# Mutating a minibinder against a DJ-1/PfpI domain

The target was a DJ-1/PfpI domain-containing protein from the leotiomyceta fungi, and the binder was an 84-residue miniprotein. Every structure and outcome here came from computer prediction rather than experiment.

Target sequence: MALPHPTKHYNVAVLVFHGVDILDFTGPIEIFSHVSNNKNPDNPDRIYKITTIGKDATTRAASSLTITTDLLLENALHELEQFDILVVPGGPPSIIMPFLVPESPEMQLVSAFAKLPPKGGPDRR

Starting design: DEPEPEEFEGDADGALIVERYNFKGRELRLILVDSAAAAARFARLEELLRSDPRRAIVVFHPDLEYGRKLFEKLAELLKKALKE

A model of the two together, with the target as the first chain:
Amino acid sequence: MALPHPTKHYNVAVLVFHGVDILDFTGPIEIFSHVSNNKNPDNPDRIYKITTIGKDATTRAASSLTITTDLLLENALHELEQFDILVVPGGPPSIIMPFLVPESPEMQLVSAFAKLPPKGGPDRR
Amino acid sequence: DEPEPEEFEGDADGALIVERYNFKGRELRLILVDSAAAAARFARLEELLRSDPRRAIVVFHPDLEYGRKLFEKLAELLKKALKE
Repeated sequence: MALPHPTKHYNVAVLVFHGVDILDFTGPIEIFSHVSNNKNPDNPDRIYKITTIGKDATTRAASSLTITTDLLLENALHELEQFDILVVPGGPPSIIMPFLVPESPEMQLVSAFAKLPPKGGPDRR
Repeated sequence: DEPEPEEFEGDADGALIVERYNFKGRELRLILVDSAAAAARFARLEELLRSDPRRAIVVFHPDLEYGRKLFEKLAELLKKALKE
């Protein structure tokens, strides 16, 4: 049954980077993708809309999985307001530690997201 | 006048941890999820995401001890960013 009250959709940004742990970004994508407003498996109305964000058009995860990046990080910095949730997956220390400085592009994205003003009350659509 | 979490919440086993911030008009949640436990914790994670209007940064990591160290380091950097 469709809800008489509109069901909120959530825009989810998933940060991806070369060397990212595969389960750490695919796990959340898989789990969020199972949630829908309807019970039509042929055309689900998904509650979570997922966008991968990375520095390059393709991203190679740790064990050789290569994916197409949905949105370049440099462009995402100008479109952050659309996102409700930012997923930061893990990786080896040699990959992650360079992110964890204020000047890295990845930390700039995370910081900009954290600084966004609230989306205008409890019912965020 | 420091950007400290106003609330901290965690599972008994630490597989899901939440810090909530409200500082200088910035509202944010930082959530740690153990990737190995994500499926088991998903209903709780979804409830948290739906019940609180604050934007969320969700950190996924398969090693809970190392994940907490990364979470703490990220929280430190975000506190500095929130002050700006």

The binder's strand 4 paired with a target strand, with A56, V58 and F60 making backbone hydrogen bonds along the target's D84 to G90. On helix 1, the binder's F42 and L49 lay against a hydrophobic patch around the target's F32. Helix 2 ran along the target's P93, L100, M107 and V110, and the binder's terminal E84 formed a salt bridge with the target's K115.

Each variant mutated the working design, meaning the best binder up to that point, and was compared with it.

## 1. F60R and E84Y

Scored against the target, this variant showed a large loss in predicted affinity. On strand 4, F60 had packed against the target's D24, P28 and V87, while E84 had supplied the salt bridge. The variant could not be placed reliably. Putting a charge into a largely nonpolar site may have been costly, but the mutations were not separated.

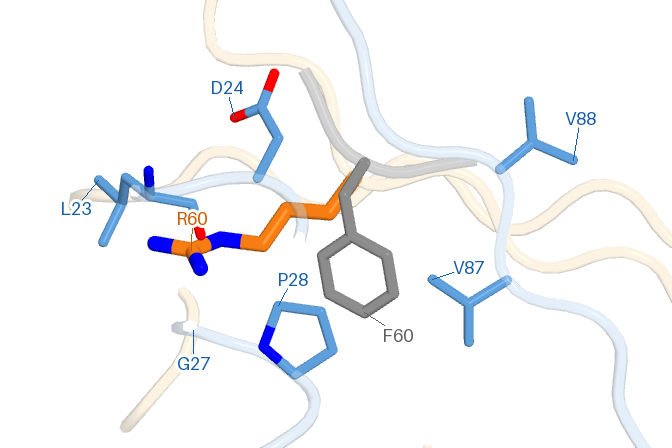
F60R on the earlier design's pose near the target's D24, P28 and V87, with the old side chain gray, the new one orange and target residues blue. Only one of the repeated predictions is pictured each time, with dashes for its possible hydrogen bonds; the text follows the consensus of the predictions, so the two can differ.

## 2. V58T

V58T appeared to impair predicted binding severely. Threonine kept the strand 4 backbone hydrogen bonds to the target's L86 and V88, so the contacts did not explain the loss. It resembles valine with a hydroxyl in place of a methyl, and that polar group may have been poorly accommodated.

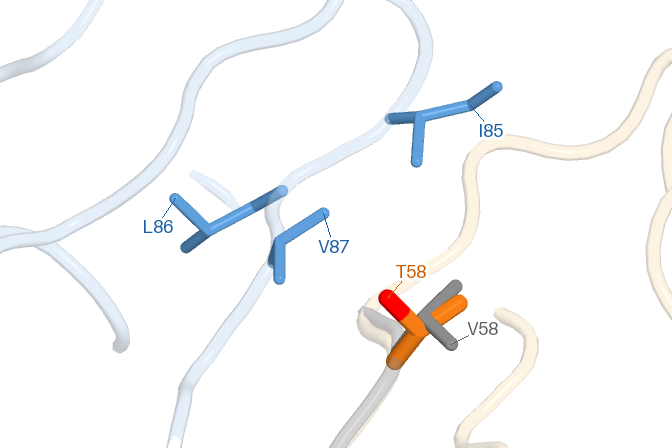
V58T beside the target's I85, L86 and V87.

## 3. F42L

With F42L, the binder's modelled hold became much looser. On helix 1, phenylalanine had spanned the target's I31, F32 and V35, whereas leucine reached only I31. The binder's L45 picked up F32, but the smaller side chain apparently could not replace the broad aromatic ring.

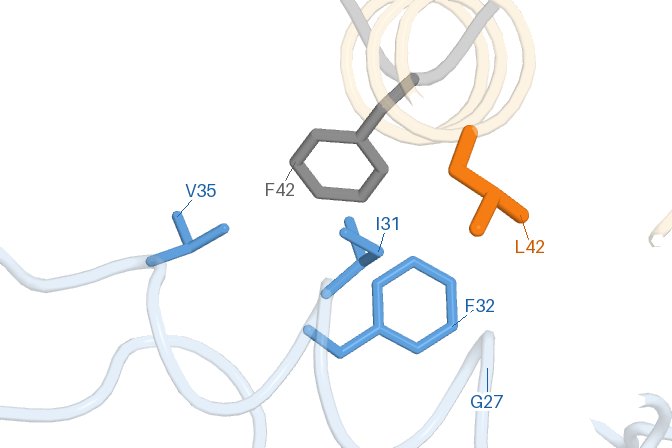
F42L near the target's I31, F32 and V35.

## 4. L78E and E84N

This variant was flagged as probably far looser than the working design. On helix 2, L78 had packed against the target's M107 and V110; glutamate merely grazed the target's K115. N84 lost the salt bridge and found no stable partner. Either loss could have mattered, and neighboring helix 2 contacts also shifted.

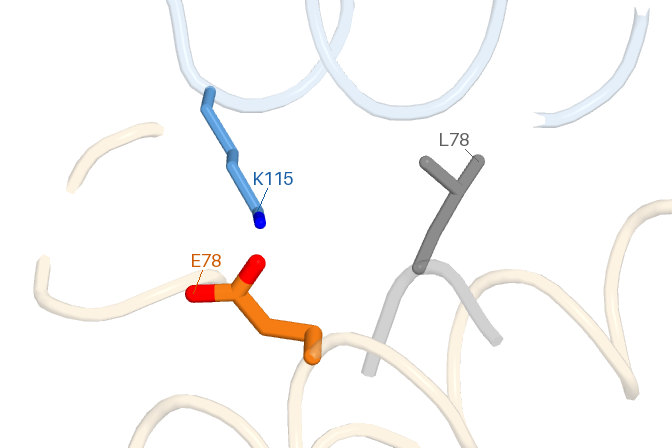
L78E near the target's K115, with the old binder laid onto the new pose.

## 5. F42L and E46L

Against the working design, this variant was predicted to bind much more weakly. E46, a turn beyond F42, had rested on the target's V35 and Y48, but now no dependable binding arrangement emerged. F42L had been damaging alone, and E46L did not rescue it.

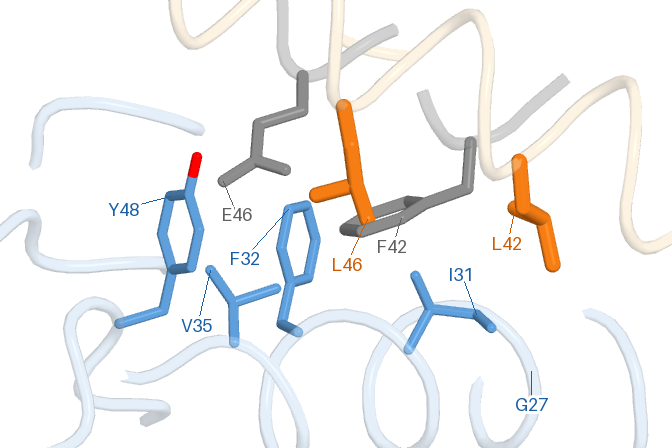
E46L and F42L near the target's I31, F32, V35 and Y48.

## 6. K73V and L82N

The binder with these helix 2 mutations was a much weaker predicted hit. K73 had packed on the target's L100, and L82 had only brushed its A114. The variant's position on the target was uncertain. Valine and asparagine both favor helices less than the residues they replaced, which may have contributed.

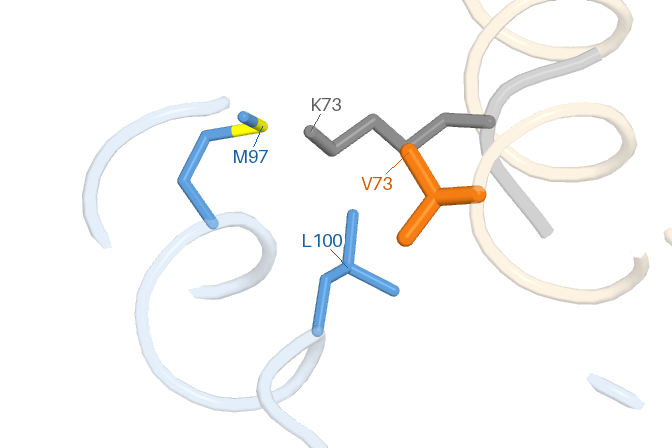
K73V near the target's M97 and L100.

## 7. L45R and E46I

Computed affinity fell steeply in this helix 1 variant. L45 had lightly touched the target's F32, and arginine made no lasting contact. I46 kept the target's V35 and Y48, added F32 and made a backbone hydrogen bond to Y48. However, the binder's F42 lost V35, and its S35 lost a hydrogen bond to the target's D24. Local gains may have come at the expense of the wider fit.

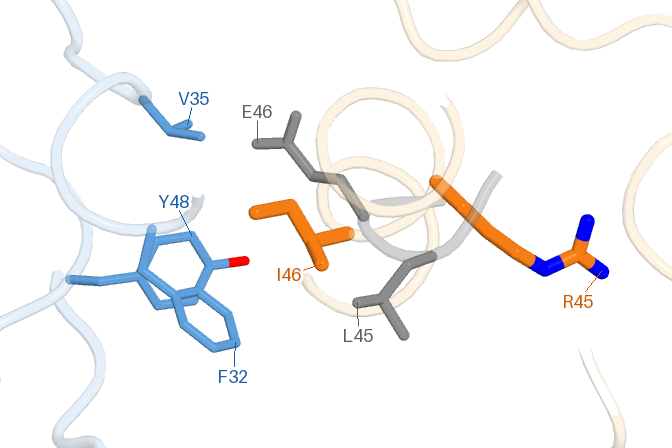
E46I and L45R near the target's F32, V35 and Y48.

## 8. L49E and E84F

These mutations appeared to weaken modelled binding greatly, leaving no trustworthy picture of the complex. L49 on helix 1 had packed against the target's F32 and I85, an unpromising environment for a carboxylate. Phenylalanine also could not preserve E84's salt bridge, so the blame could not be assigned.

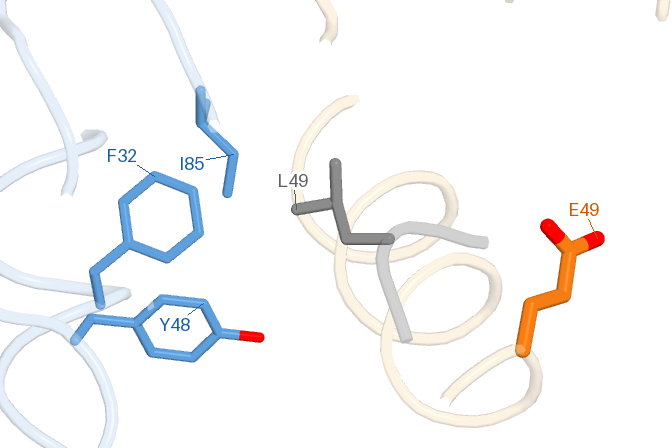
L49E on the earlier design's pose, near the target's F32, Y48 and I85.

## 9. E27F and A81Q

The predicted effect of this pair was a far looser hold. On strand 3, E27 had touched the target's P118, whereas phenylalanine found no consistent partner. On helix 2, Q81 still met the target's S111, as alanine had. These modest contact changes did not account for so large a drop.

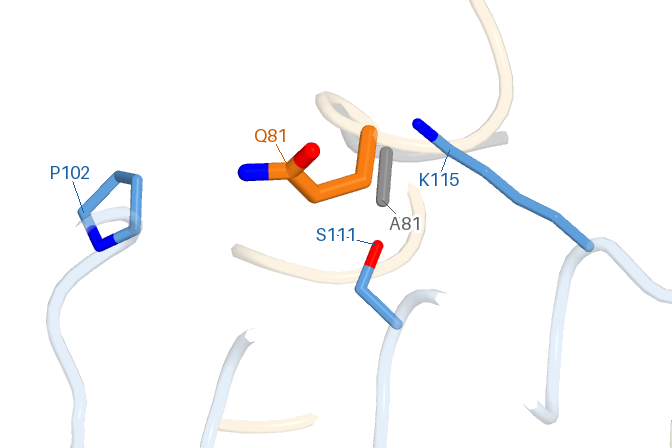
A81Q near the target's P102, S111 and K115.

## 10. A39M and L49I

This helix 1 variant was probably much looser than the working design, and the prediction could not settle on a placement. A39 had only skimmed the target's I31, while L49 had contacted its F32 and I85. Methionine adds bulk and isoleucine branches closer to the backbone, so either might have disturbed the packing.

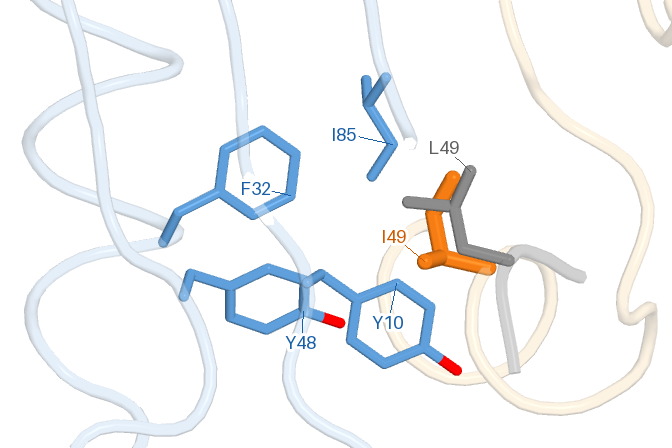
L49I near the target's F32, Y48 and I85.

## 11. A38I

The A38I variant was predicted to bind more tightly than the working design. Alanine on helix 1 had scarcely reached the target's I31, whereas isoleucine packed against both P28 and I31. The larger hydrophobic side chain likely filled spare room. The binder's S35 also gained packing on the target's D24, although its L70 lost the target's I96. A38I was carried forward.

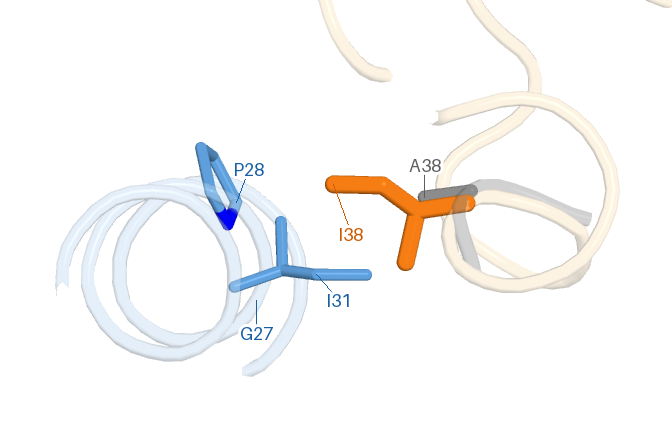
A38I beside the target's G27, P28 and I31.

## 12. L74F and L77K

With these helix 2 mutations, the binder was a weaker predicted hit than the new working design. F74 kept the target's M107 and added V110, which the binder's L78 lost. L77 had covered the target's L100, P102 and M107, but lysine retained only M107. The ring may simply have displaced a neighbor, while lysine seemed less suited to this nonpolar surface.

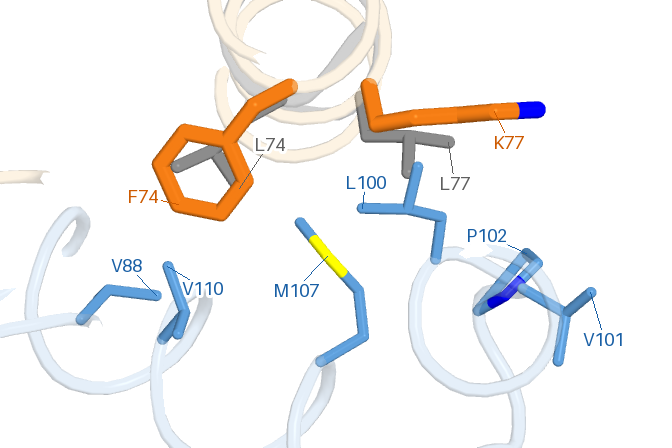
L77K and L74F near the target's L100, P102, M107 and V110.

## 13. P3N

P3N brought a loss in computed affinity. Neither residue in this N-terminal loop held any regular contact with the target, and the only change elsewhere was new packing of the binder's L82 on the target's K115. The contacts left this result unexplained.

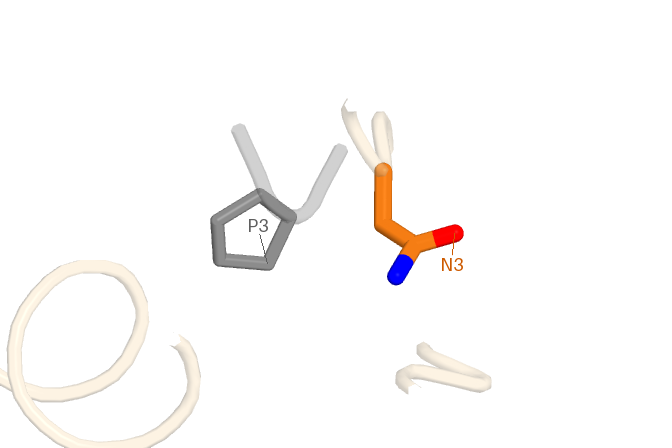
P3N, with no target residue close enough to draw.

## 14. F60A

F60A appeared to impair predicted binding drastically, and no reliable complex formed in the model. Alanine can still make backbone hydrogen bonds, but lacks the ring that had met the target's D24, P28 and V87. Together with variant 1, this suggested a need for a large nonpolar side chain here.

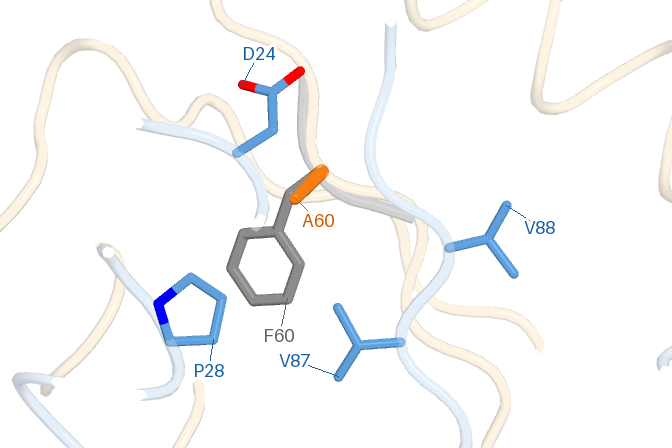
F60A near the target's D24, P28, V87 and V88.

## 15. R54D

R54D loosened the modelled hold. Arginine, in the loop before strand 4, had no persistent target contact. Aspartate packed on the target's P118 and hydrogen-bonded to its K119 backbone, while the binder's E27 lost P118. The contacts did not clearly explain why this exchange was unfavorable.

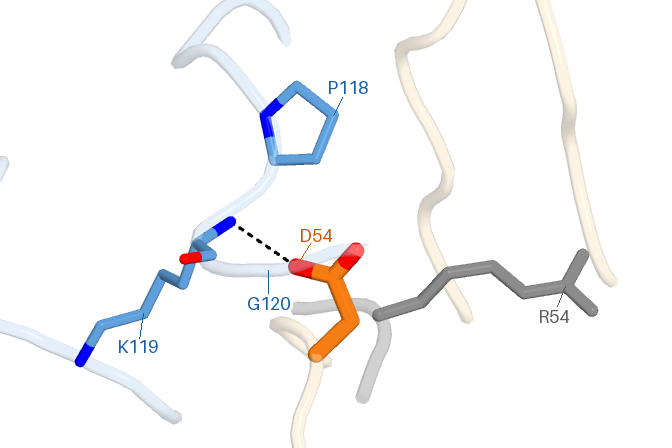
R54D near the target's P118, K119 and G120.

## 16. R50E

R50E was flagged as probably looser than the working design. On helix 1, arginine had packed against the target's Y10; glutamate instead formed a salt bridge with its K8. The binder's E46 also lost its packing and hydrogen bond with the target's Y48. An exposed ion pair apparently did not repay the lost contacts with these tyrosines.

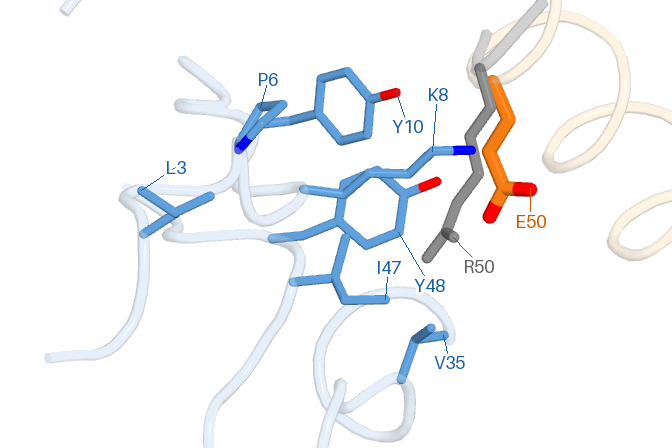
R50E near the target's K8, Y10 and Y48.

## 17. S35T and P62K

This variant, altered in two loops, was predicted to bind more tightly than the working design. Like serine, T35 packed on the target's L23 and D24 and hydrogen-bonded to D24. P62 had barely reached the target's D21 and D24. Lysine packed against both and L23, forming a salt bridge with D21 and a backbone hydrogen bond to D24.

A positive charge suits this acidic patch, and lysine has the backbone NH that proline lacks. P62K was thus the likelier contributor, though it was never tested alone. Both mutations were kept.

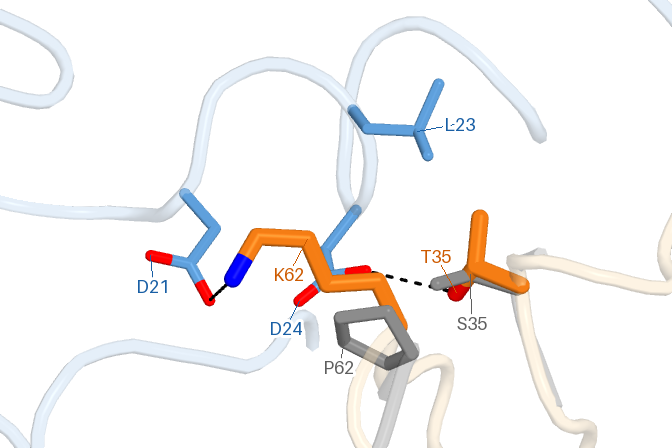
S35T and P62K beside the target's D21, L23 and D24.

## The final design and what the target wants

The best design carried S35T, A38I and P62K. Its interface was confidently modelled, and it was predicted to bind far better than the start.

Final sequence: DEPEPEEFEGDADGALIVERYNFKGRELRLILVDTAAIAARFARLEELLRSDPRRAIVVFHKDLEYGRKLFEKLAELLKKALKE

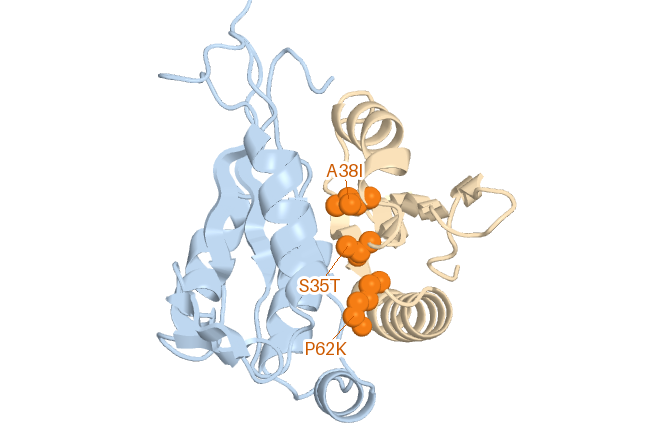
The final complex, with the target pale blue, the binder pale orange and side chains that differ from the start as orange spheres.

The predictions favor a binder that pairs strand 4 with the target's strand and surrounds it with well-fitted hydrophobic side chains. Single mutations supported V58 on that strand, F60 against the target's P28 and V87, F42 across its I31, F32 and V35, and I38 on its P28 and I31. Paired mutations suggested, less firmly, keeping the binder's L49, L77 and L78 on their nonpolar patches.

Around that core, the predictions favor R50 against the target's Y10, and T35 with the positively charged K62 at the target's acidic D21 and D24. The binder's E84 may be worth keeping opposite the target's K115, although it was never mutated alone.

They argue against shrinking F42 or F60, making position 58 polar, or putting charges on the hydrophobic patches. New contacts that displaced existing ones often came with weaker predicted binding, so each gain needs weighing against the whole interface.